# Designing a minibinder against VapC45

A glutamate sits among the alanines of one helix in VapC45, a putative ribonuclease from Mycobacterium tuberculosis, placing a negative charge beside small, nonpolar side chains. An 87-residue minibinder meets this patch and its surroundings with three helices.

Target sequence: MQPDRNLLADLDHIFVDRSLGAVQVPQLLRDAGFRLTTMREHYGETQAQSVSDHKWIAMTAECGWIGFHKDANIRRNAVERRTVLDTGARLFCVPRADILAEQVAARYIASLAAIARAARFPGPFIYTVHPSKIVRVL

Starting binder: SRLRIQFRVLQTVRAFLVAGATPEESPEEREERLLALAVFDALLASVAAKMAAIAAAGGEEEQTPRTREMIRERREDRRRHGLPPVQ

Co-folded model of the target and the binder:
Amino acid sequence: MQPDRNLLADLDHIFVDRSLGAVQVPQLLRDAGFRLTTMREHYGETQAQSVSDHKWIAMTAECGWIGFHKDANIRRNAVERRTVLDTGARLFCVPRADILAEQVAARYIASLAAIARAARFPGPFIYTVHPSKIVRVL
Amino acid sequence: SRLRIQFRVLQTVRAFLVAGATPEESPEEREERLLALAVFDALLASVAAKMAAIAAAGGEEEQTPRTREMIRERREDRRRHGLPPVQ
Repeated sequence: MQPDRNLLADLDHIFVDRSLGAVQVPQLLRDAGFRLTTMREHYGETQAQSVSDHKWIAMTAECGWIGFHKDANIRRNAVERRTVLDTGARLFCVPRADILAEQVAARYIASLAAIARAARFPGPFIYTVHPSKIVRVL
Repeated sequence: SRLRIQFRVLQTVRAFLVAGATPEESPEEREERLLALAVFDALLASVAAKMAAIAAAGGEEEQTPRTREMIRERREDRRRHGLPPVQ
């Protein structure tokens, strides 16, 4: 069985939450070949600043997209977990780390095979994305 | 320029992906790492192509609102990390 040579082509469309930044991470991922839509691209400049986590998480589940985001703490993670369970969303989260945009993009790229494998299954789930692996936390 | 600095940072990050190989790496793990490197190299090639296009046009990077926002975002991010600003 050939390994997944077309991992990016087969990966579901990605929603990139504003927590990953508005410009650098989305551009780097797009330049690497990831198919994605940002908060601003989906909701528009004005509304993107006020879209709640519940709203964009629900939207990704409805569209059959996966979500990329950054999560700063356990309390926010607990609220996110409830929303994901309620909607069936599929999220891949960089744990809050004080790292450059290039390092964030590298984490997603380094685990592309693992992300693609996880994304073949329906939600709900959340994986955290570490420098060399992903870990299911929901 | 921001592209030149970004390219150098990406090269440094690539070296960590290469250095992640271990003697205990399974064939499957090696294949996944090599696939990740190929995708990362596509990113590097994209940045290099943008740099070449600017050089062919005889100028600096275009000063669009999006480009200015990227520069501001990068400077803020580097400042929060205690790193020198990009030029």

Each variant makes substitutions in the best design so far and is compared with it. Substitutions always belong to the binder, and target residues are identified as such. All structures and effects on binding here come from computation rather than measurement.

1. What do Glu69Gln and Arg74Tyr do in helix 3? Predicted binding stays about the same, so neither is kept. Gln69 still touches target Val23 but loses the salt bridge to target Arg40. Tyr74 replaces a salt bridge to the target's Glu102, the glutamate among the alanines, with a hydrogen bond. The binder shifts, and new contacts elsewhere may offset the losses.

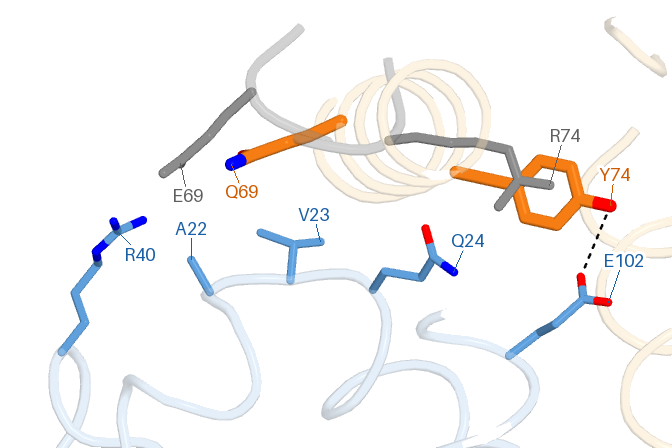
Arg74Tyr and Glu69Gln, with old side chains gray, new ones orange, and target residues including Gln24, Arg40 and Glu102 blue. Each close-up shows one of several predicted models, with close polar atoms joined by dashes; the description keeps to bonds found in a majority of the models.

2. How do Val39Trp and Leu83Ile fare? Modelled binding hardly changes, and the starting design stays. In helix 2, the large tryptophan gives up the target's Ala32 and Ile109 and reaches its Gln2, Arg5 and Leu7. Loop residue Ile83 meets target Leu100, but the shifted binder loses some helix 1 contacts, suggesting an even trade.

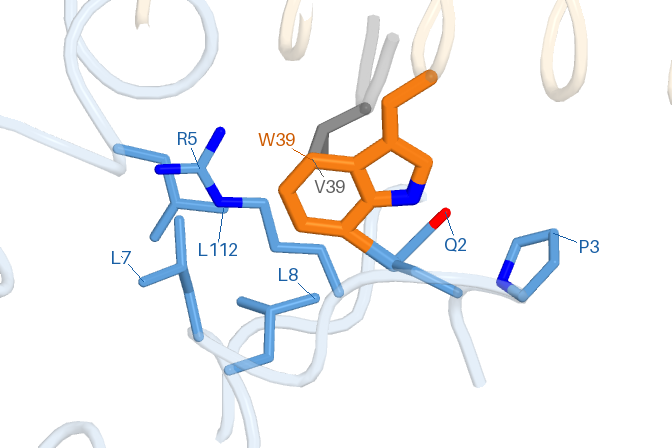
Val39Trp near target Gln2, Arg5, Leu7 and Leu8, with the old binder overlaid on the new pose.

3. What about Gln6Tyr with His81Phe? The pair is predicted to diminish binding and is dropped. Tyr6, in helix 1, leaves the target's Glu102 and reaches its Met1, Asp31 and Ala32. In helix 3, Phe81 loses histidine's hydrogen bonds to the target backbone at Asp98 and Ile99, a plausible cost of a nonpolar ring.

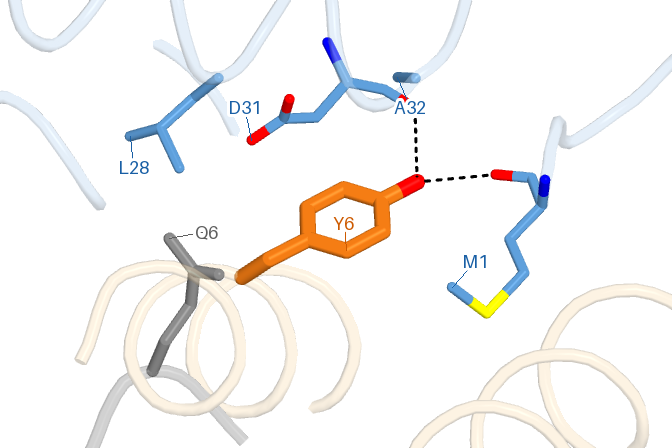
Gln6Tyr near target Met1, Leu28, Asp31 and Ala32, with the old binder overlaid.

4. What happens with Val13Ala and Ala36Thr? Together they are predicted to boost binding, and both carry forward. Val13 in helix 1 touches only the target's Ala106, whereas Ala13 also meets its Ile109 and Ala110 as the binder shifts. Thr36 in helix 2 leaves those last two residues and just grazes target Leu7 and Ala113. The smaller residue at 13 may let helix 1 settle closer, though neither substitution is tested alone.

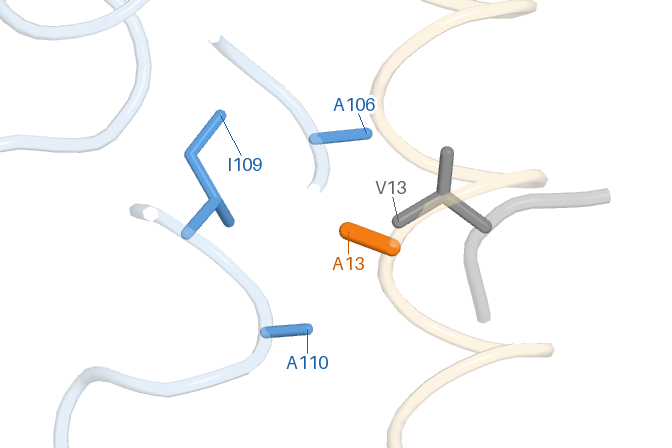
Val13Ala beside target Ala106, Ile109 and Ala110, with the old binder overlaid.

5. Do Thr12Leu and Arg74His change anything? They give predicted binding a slight boost and are kept. Leu12 extends threonine's contact with target Ala106 to target Gln103. His74 gives up the salt bridge to target Glu102 but hydrogen bonds to target Gln24, while the binder's Arg78 pairs with the glutamate, perhaps covering the loss.

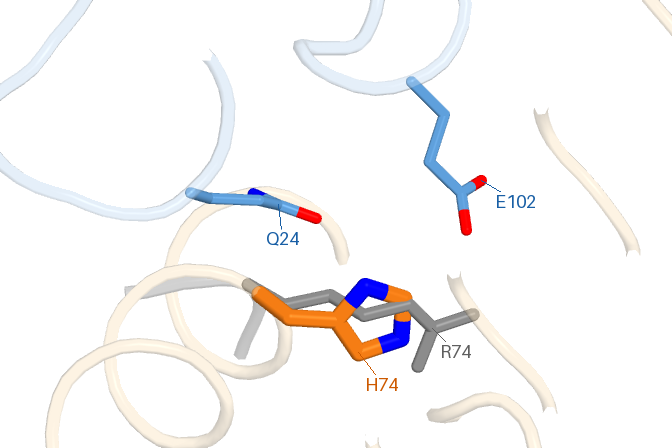
Arg74His with target Gln24 and Glu102.

6. What follows from Val9Tyr and Glu73Phe? Binding is predicted to diminish sharply, so both are discarded. Val9 nestles among target Leu28, Glu102, Ala105 and Ala106, and Glu73 hydrogen bonds to the target backbone from Ala22 to Gln24. The variant cannot be placed reliably, so crowding by tyrosine and the loss of those bonds are only possible explanations.

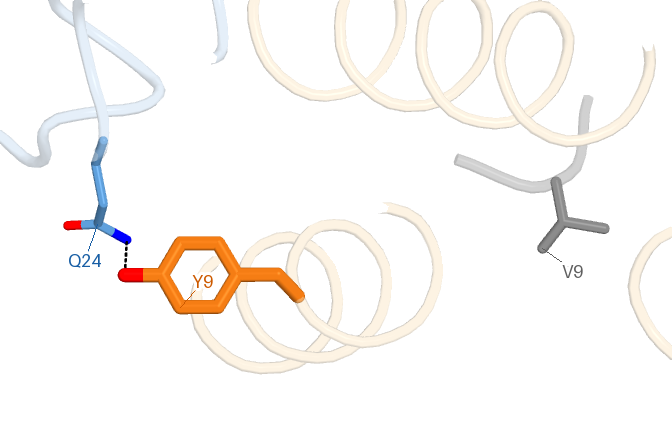
Val9Tyr with target Gln24, the old binder overlaid.

7. How does the design respond to Glu32Met and Arg66Ser? Computed binding diminishes, and the pair is set aside. In helix 2, uncharged Met32 rests on target Leu7 instead of forming a salt bridge with target Arg117, although the binder's Glu28 takes up that pairing. In helix 3, the short Ser66 loses a hydrogen bond to target Gln27. Either loss could matter.

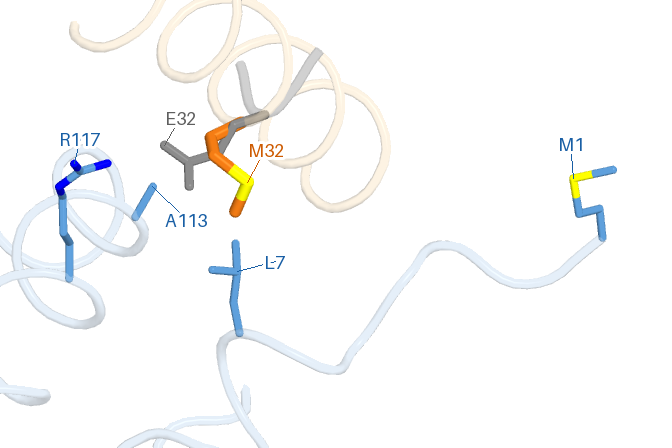
Glu32Met with target Met1, Leu7, Ala113 and Arg117.

8. What of Glu32Asp with Phe40Val? These helix 2 substitutions are predicted to diminish binding greatly and are not kept. Phe40 lies against target Ile109 and Ala110, while Val40 only brushes target Ala106. The binder shifts, and Asp32 pairs with the target's Arg96 and Arg107 in place of its Arg117. The shorter side chains may lack the reach to hold the earlier arrangement.

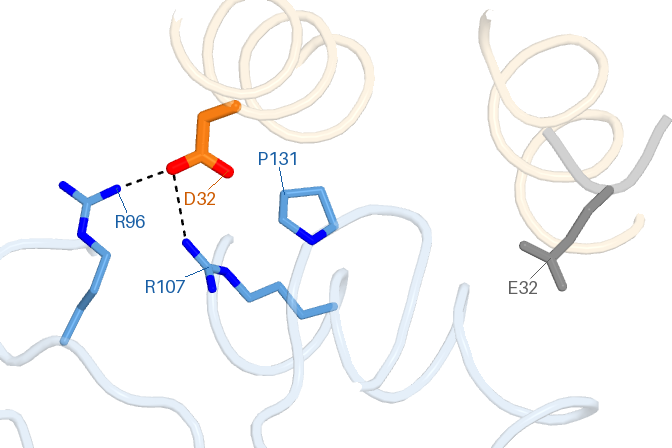
Glu32Asp near target Arg96, Arg107 and Pro131, with the old binder overlaid.

9. What if Phe40Val comes with His81Arg? Predicted binding diminishes steeply, and the best design so far stands. Beforehand, Phe40 covers target Ile109 and Ala110, and His81 touches target Leu100. No dependable arrangement emerges afterward, though the recurrence of Val40 points toward lost hydrophobic packing.

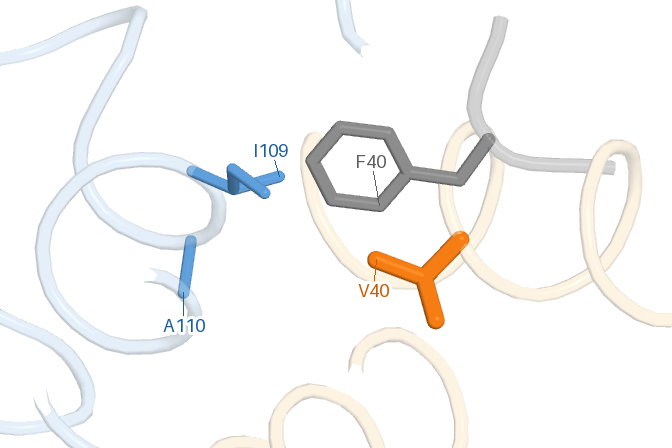
Phe40Val with target Ile109 and Ala110.

10. Where do Glu73Phe and His74Lys lead? They are expected to diminish binding, so neither stays. Glu73's bonds to the target backbone and His74's bond to target Gln24 disappear, and neither replacement finds a lasting contact. A carboxylate can accept hydrogen bonds from backbone amides, which probably suits this spot better than a phenyl ring does.

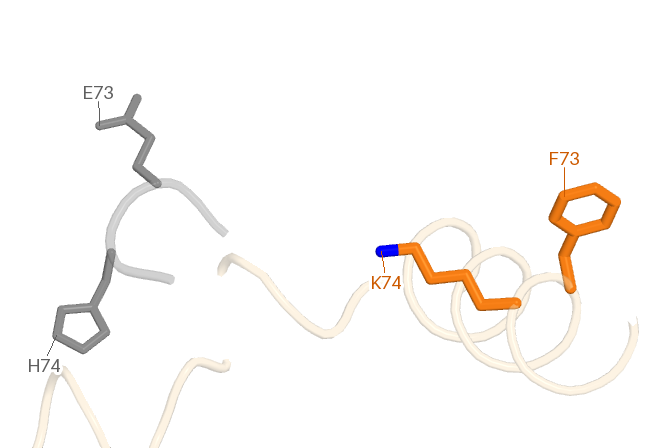
Glu73Phe and His74Lys, with the old binder overlaid and no target residue near enough to draw.

11. What is the effect of Val9His and Asp77Ile? Modelled binding is greatly diminished, and both are dropped. The binder adopts a different pose, with His9 against target Gln27, away from valine's largely nonpolar niche. Ile77 loses aspartate's contact with target Leu100 and its hydrogen bond to the backbone of target Ala101. Extra bulk at 9 or lost polarity at 77 could be responsible.

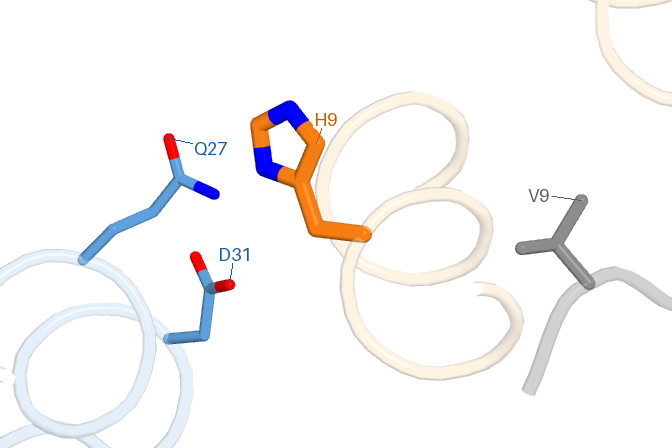
Val9His near target Gln27 and Asp31, with the old binder overlaid.

12. How does Phe40Val do alongside His74Arg? The combination is predicted to diminish binding severely and is discarded. The model is too uncertain to show what replaces Phe40's packing or His74's bond to target Gln24. Because earlier designs tolerate Arg74 and every Val40 variant fares far worse, valine is the likelier cause.

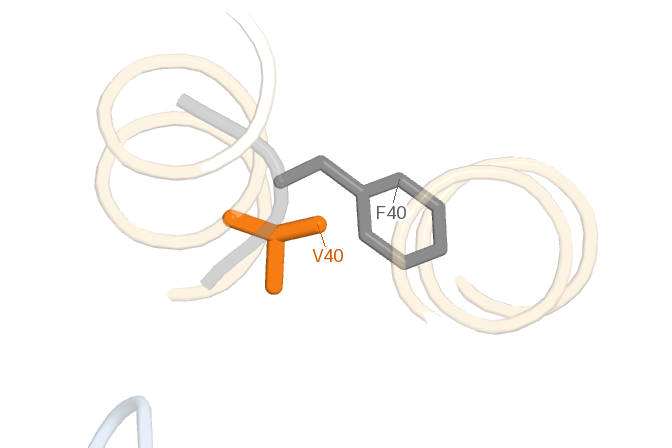
Phe40Val, with the old binder overlaid and no target residue within drawing distance.

13. What comes of Arg66Glu and His74Asn? A boost in binding is predicted, and both join the best design so far. Glu66 bonds to target Gln27 through a backbone hydrogen bond and removes a positive charge near target Arg30. Asn74 keeps the bond to target Gln24 and adds one to target Glu102, as an amide can both donate and accept. Less repulsion and the added bond may each contribute.

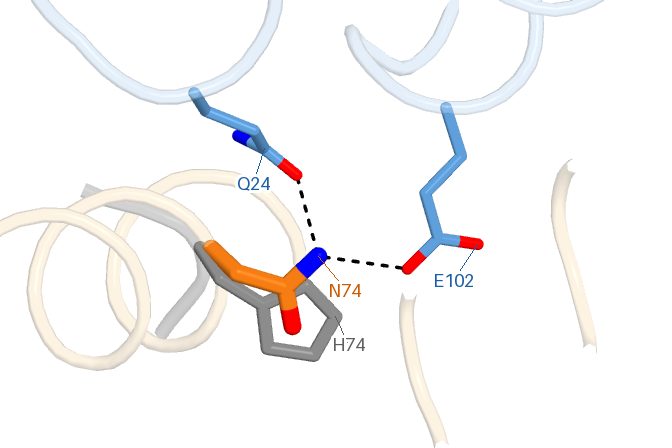
His74Asn with target Gln24 and Glu102.

14. Do Phe16Tyr and Glu66Val make a difference? Computed binding holds roughly level, so neither is adopted. Tyr16 in helix 1 reproduces phenylalanine's contacts with target Ala106, Arg107, Ala110, Pro131 and Ser132, its hydroxyl apparently adding little. Val66 touches target Gln27 without a hydrogen bond, suggesting that this position need not be acidic.

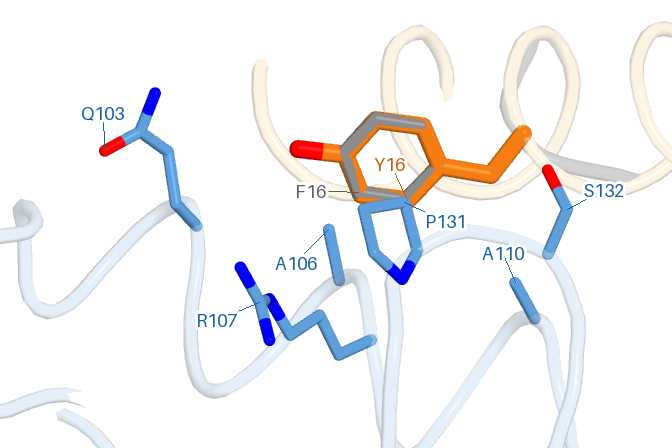
Phe16Tyr with target Ala106, Arg107, Ala110, Pro131 and Ser132.

15. How do Ala13Phe and Asn74Arg compare? They are predicted to diminish binding substantially and are left behind. Phe13 loses the target's Ile109 and Ala110 and meets its Arg107 and Pro131 as the binder shifts. Arg74 trades asparagine's hydrogen bonds for a salt bridge to target Glu102. The ring may be too large for alanine's place, though its effect is not isolated.

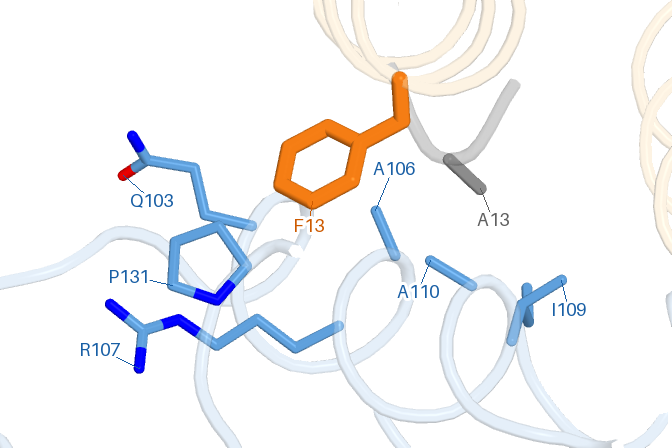
Ala13Phe near target Ala106, Arg107, Ile109, Ala110 and Pro131, with the old binder overlaid.

16. What do Phe40Met and Leu83Val bring? Predicted binding is essentially unchanged, and neither is kept. Met40 holds on to target Ile109 while losing target Ala110, and Val83 touches target Leu100 as leucine does. Methionine's long, nonpolar side chain seems to supply reach that valine lacks at position 40.

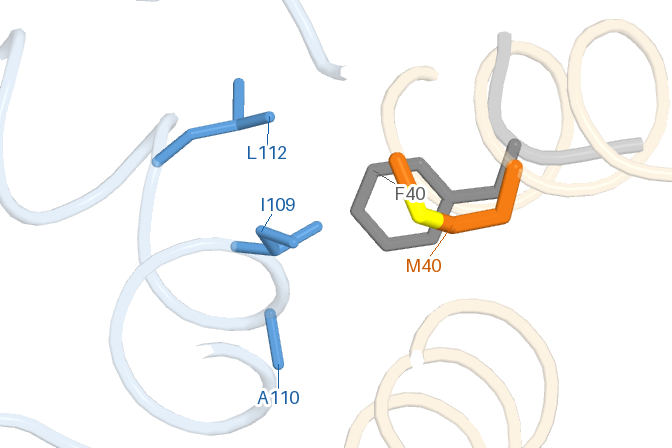
Phe40Met with target Ile109, Ala110 and Leu112.

The best design overall is variant 13, which differs from the start by Thr12Leu, Val13Ala, Ala36Thr, Arg66Glu and Arg74Asn. Its predicted binding is far better than the starting design's, and its interface is modelled with confidence.

Final binder: SRLRIQFRVLQLARAFLVAGATPEESPEEREERLLTLAVFDALLASVAAKMAAIAAAGGEEEQTPETREMIRENREDRRRHGLPPVQ

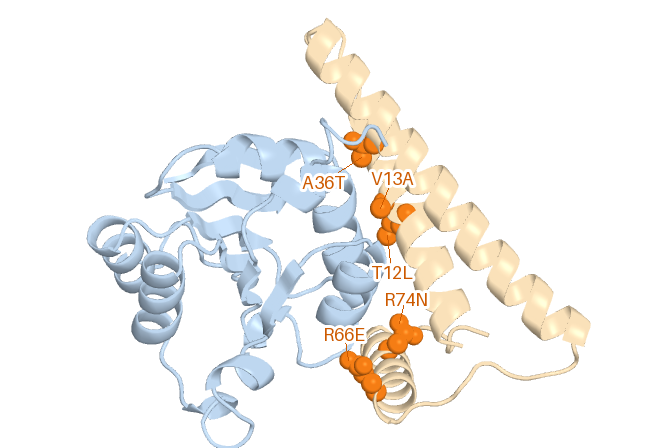
The whole final complex, with the target pale blue, the binder pale orange and side chains that differ from the start as orange spheres.

What does this target want from a binder? Substitutions come in pairs, so preferences at single positions are inferences. Against the target helix running through Ala106, Ile109 and Ala110, the predictions favor nonpolar binder side chains of matched size: compact valine at 9, small alanine at 13, leucine at 12, an aromatic ring at 16, and phenylalanine or methionine at 40.

Around that core, they favor polar partners. The binder's Glu73, Asp77 and His81 hydrogen bond to the target backbone, and its Asn74 links target Gln24 and Glu102. Binder Arg8 and Arg78 pair with that same glutamate, and binder Glu32 pairs with target Arg117. Position 66 accepts glutamate or valine, neither of which repels target Arg30. The predictions argue against bulky rings at 9 or 13, valine at 40, and nonpolar replacements at 32, 73, 77 or 81.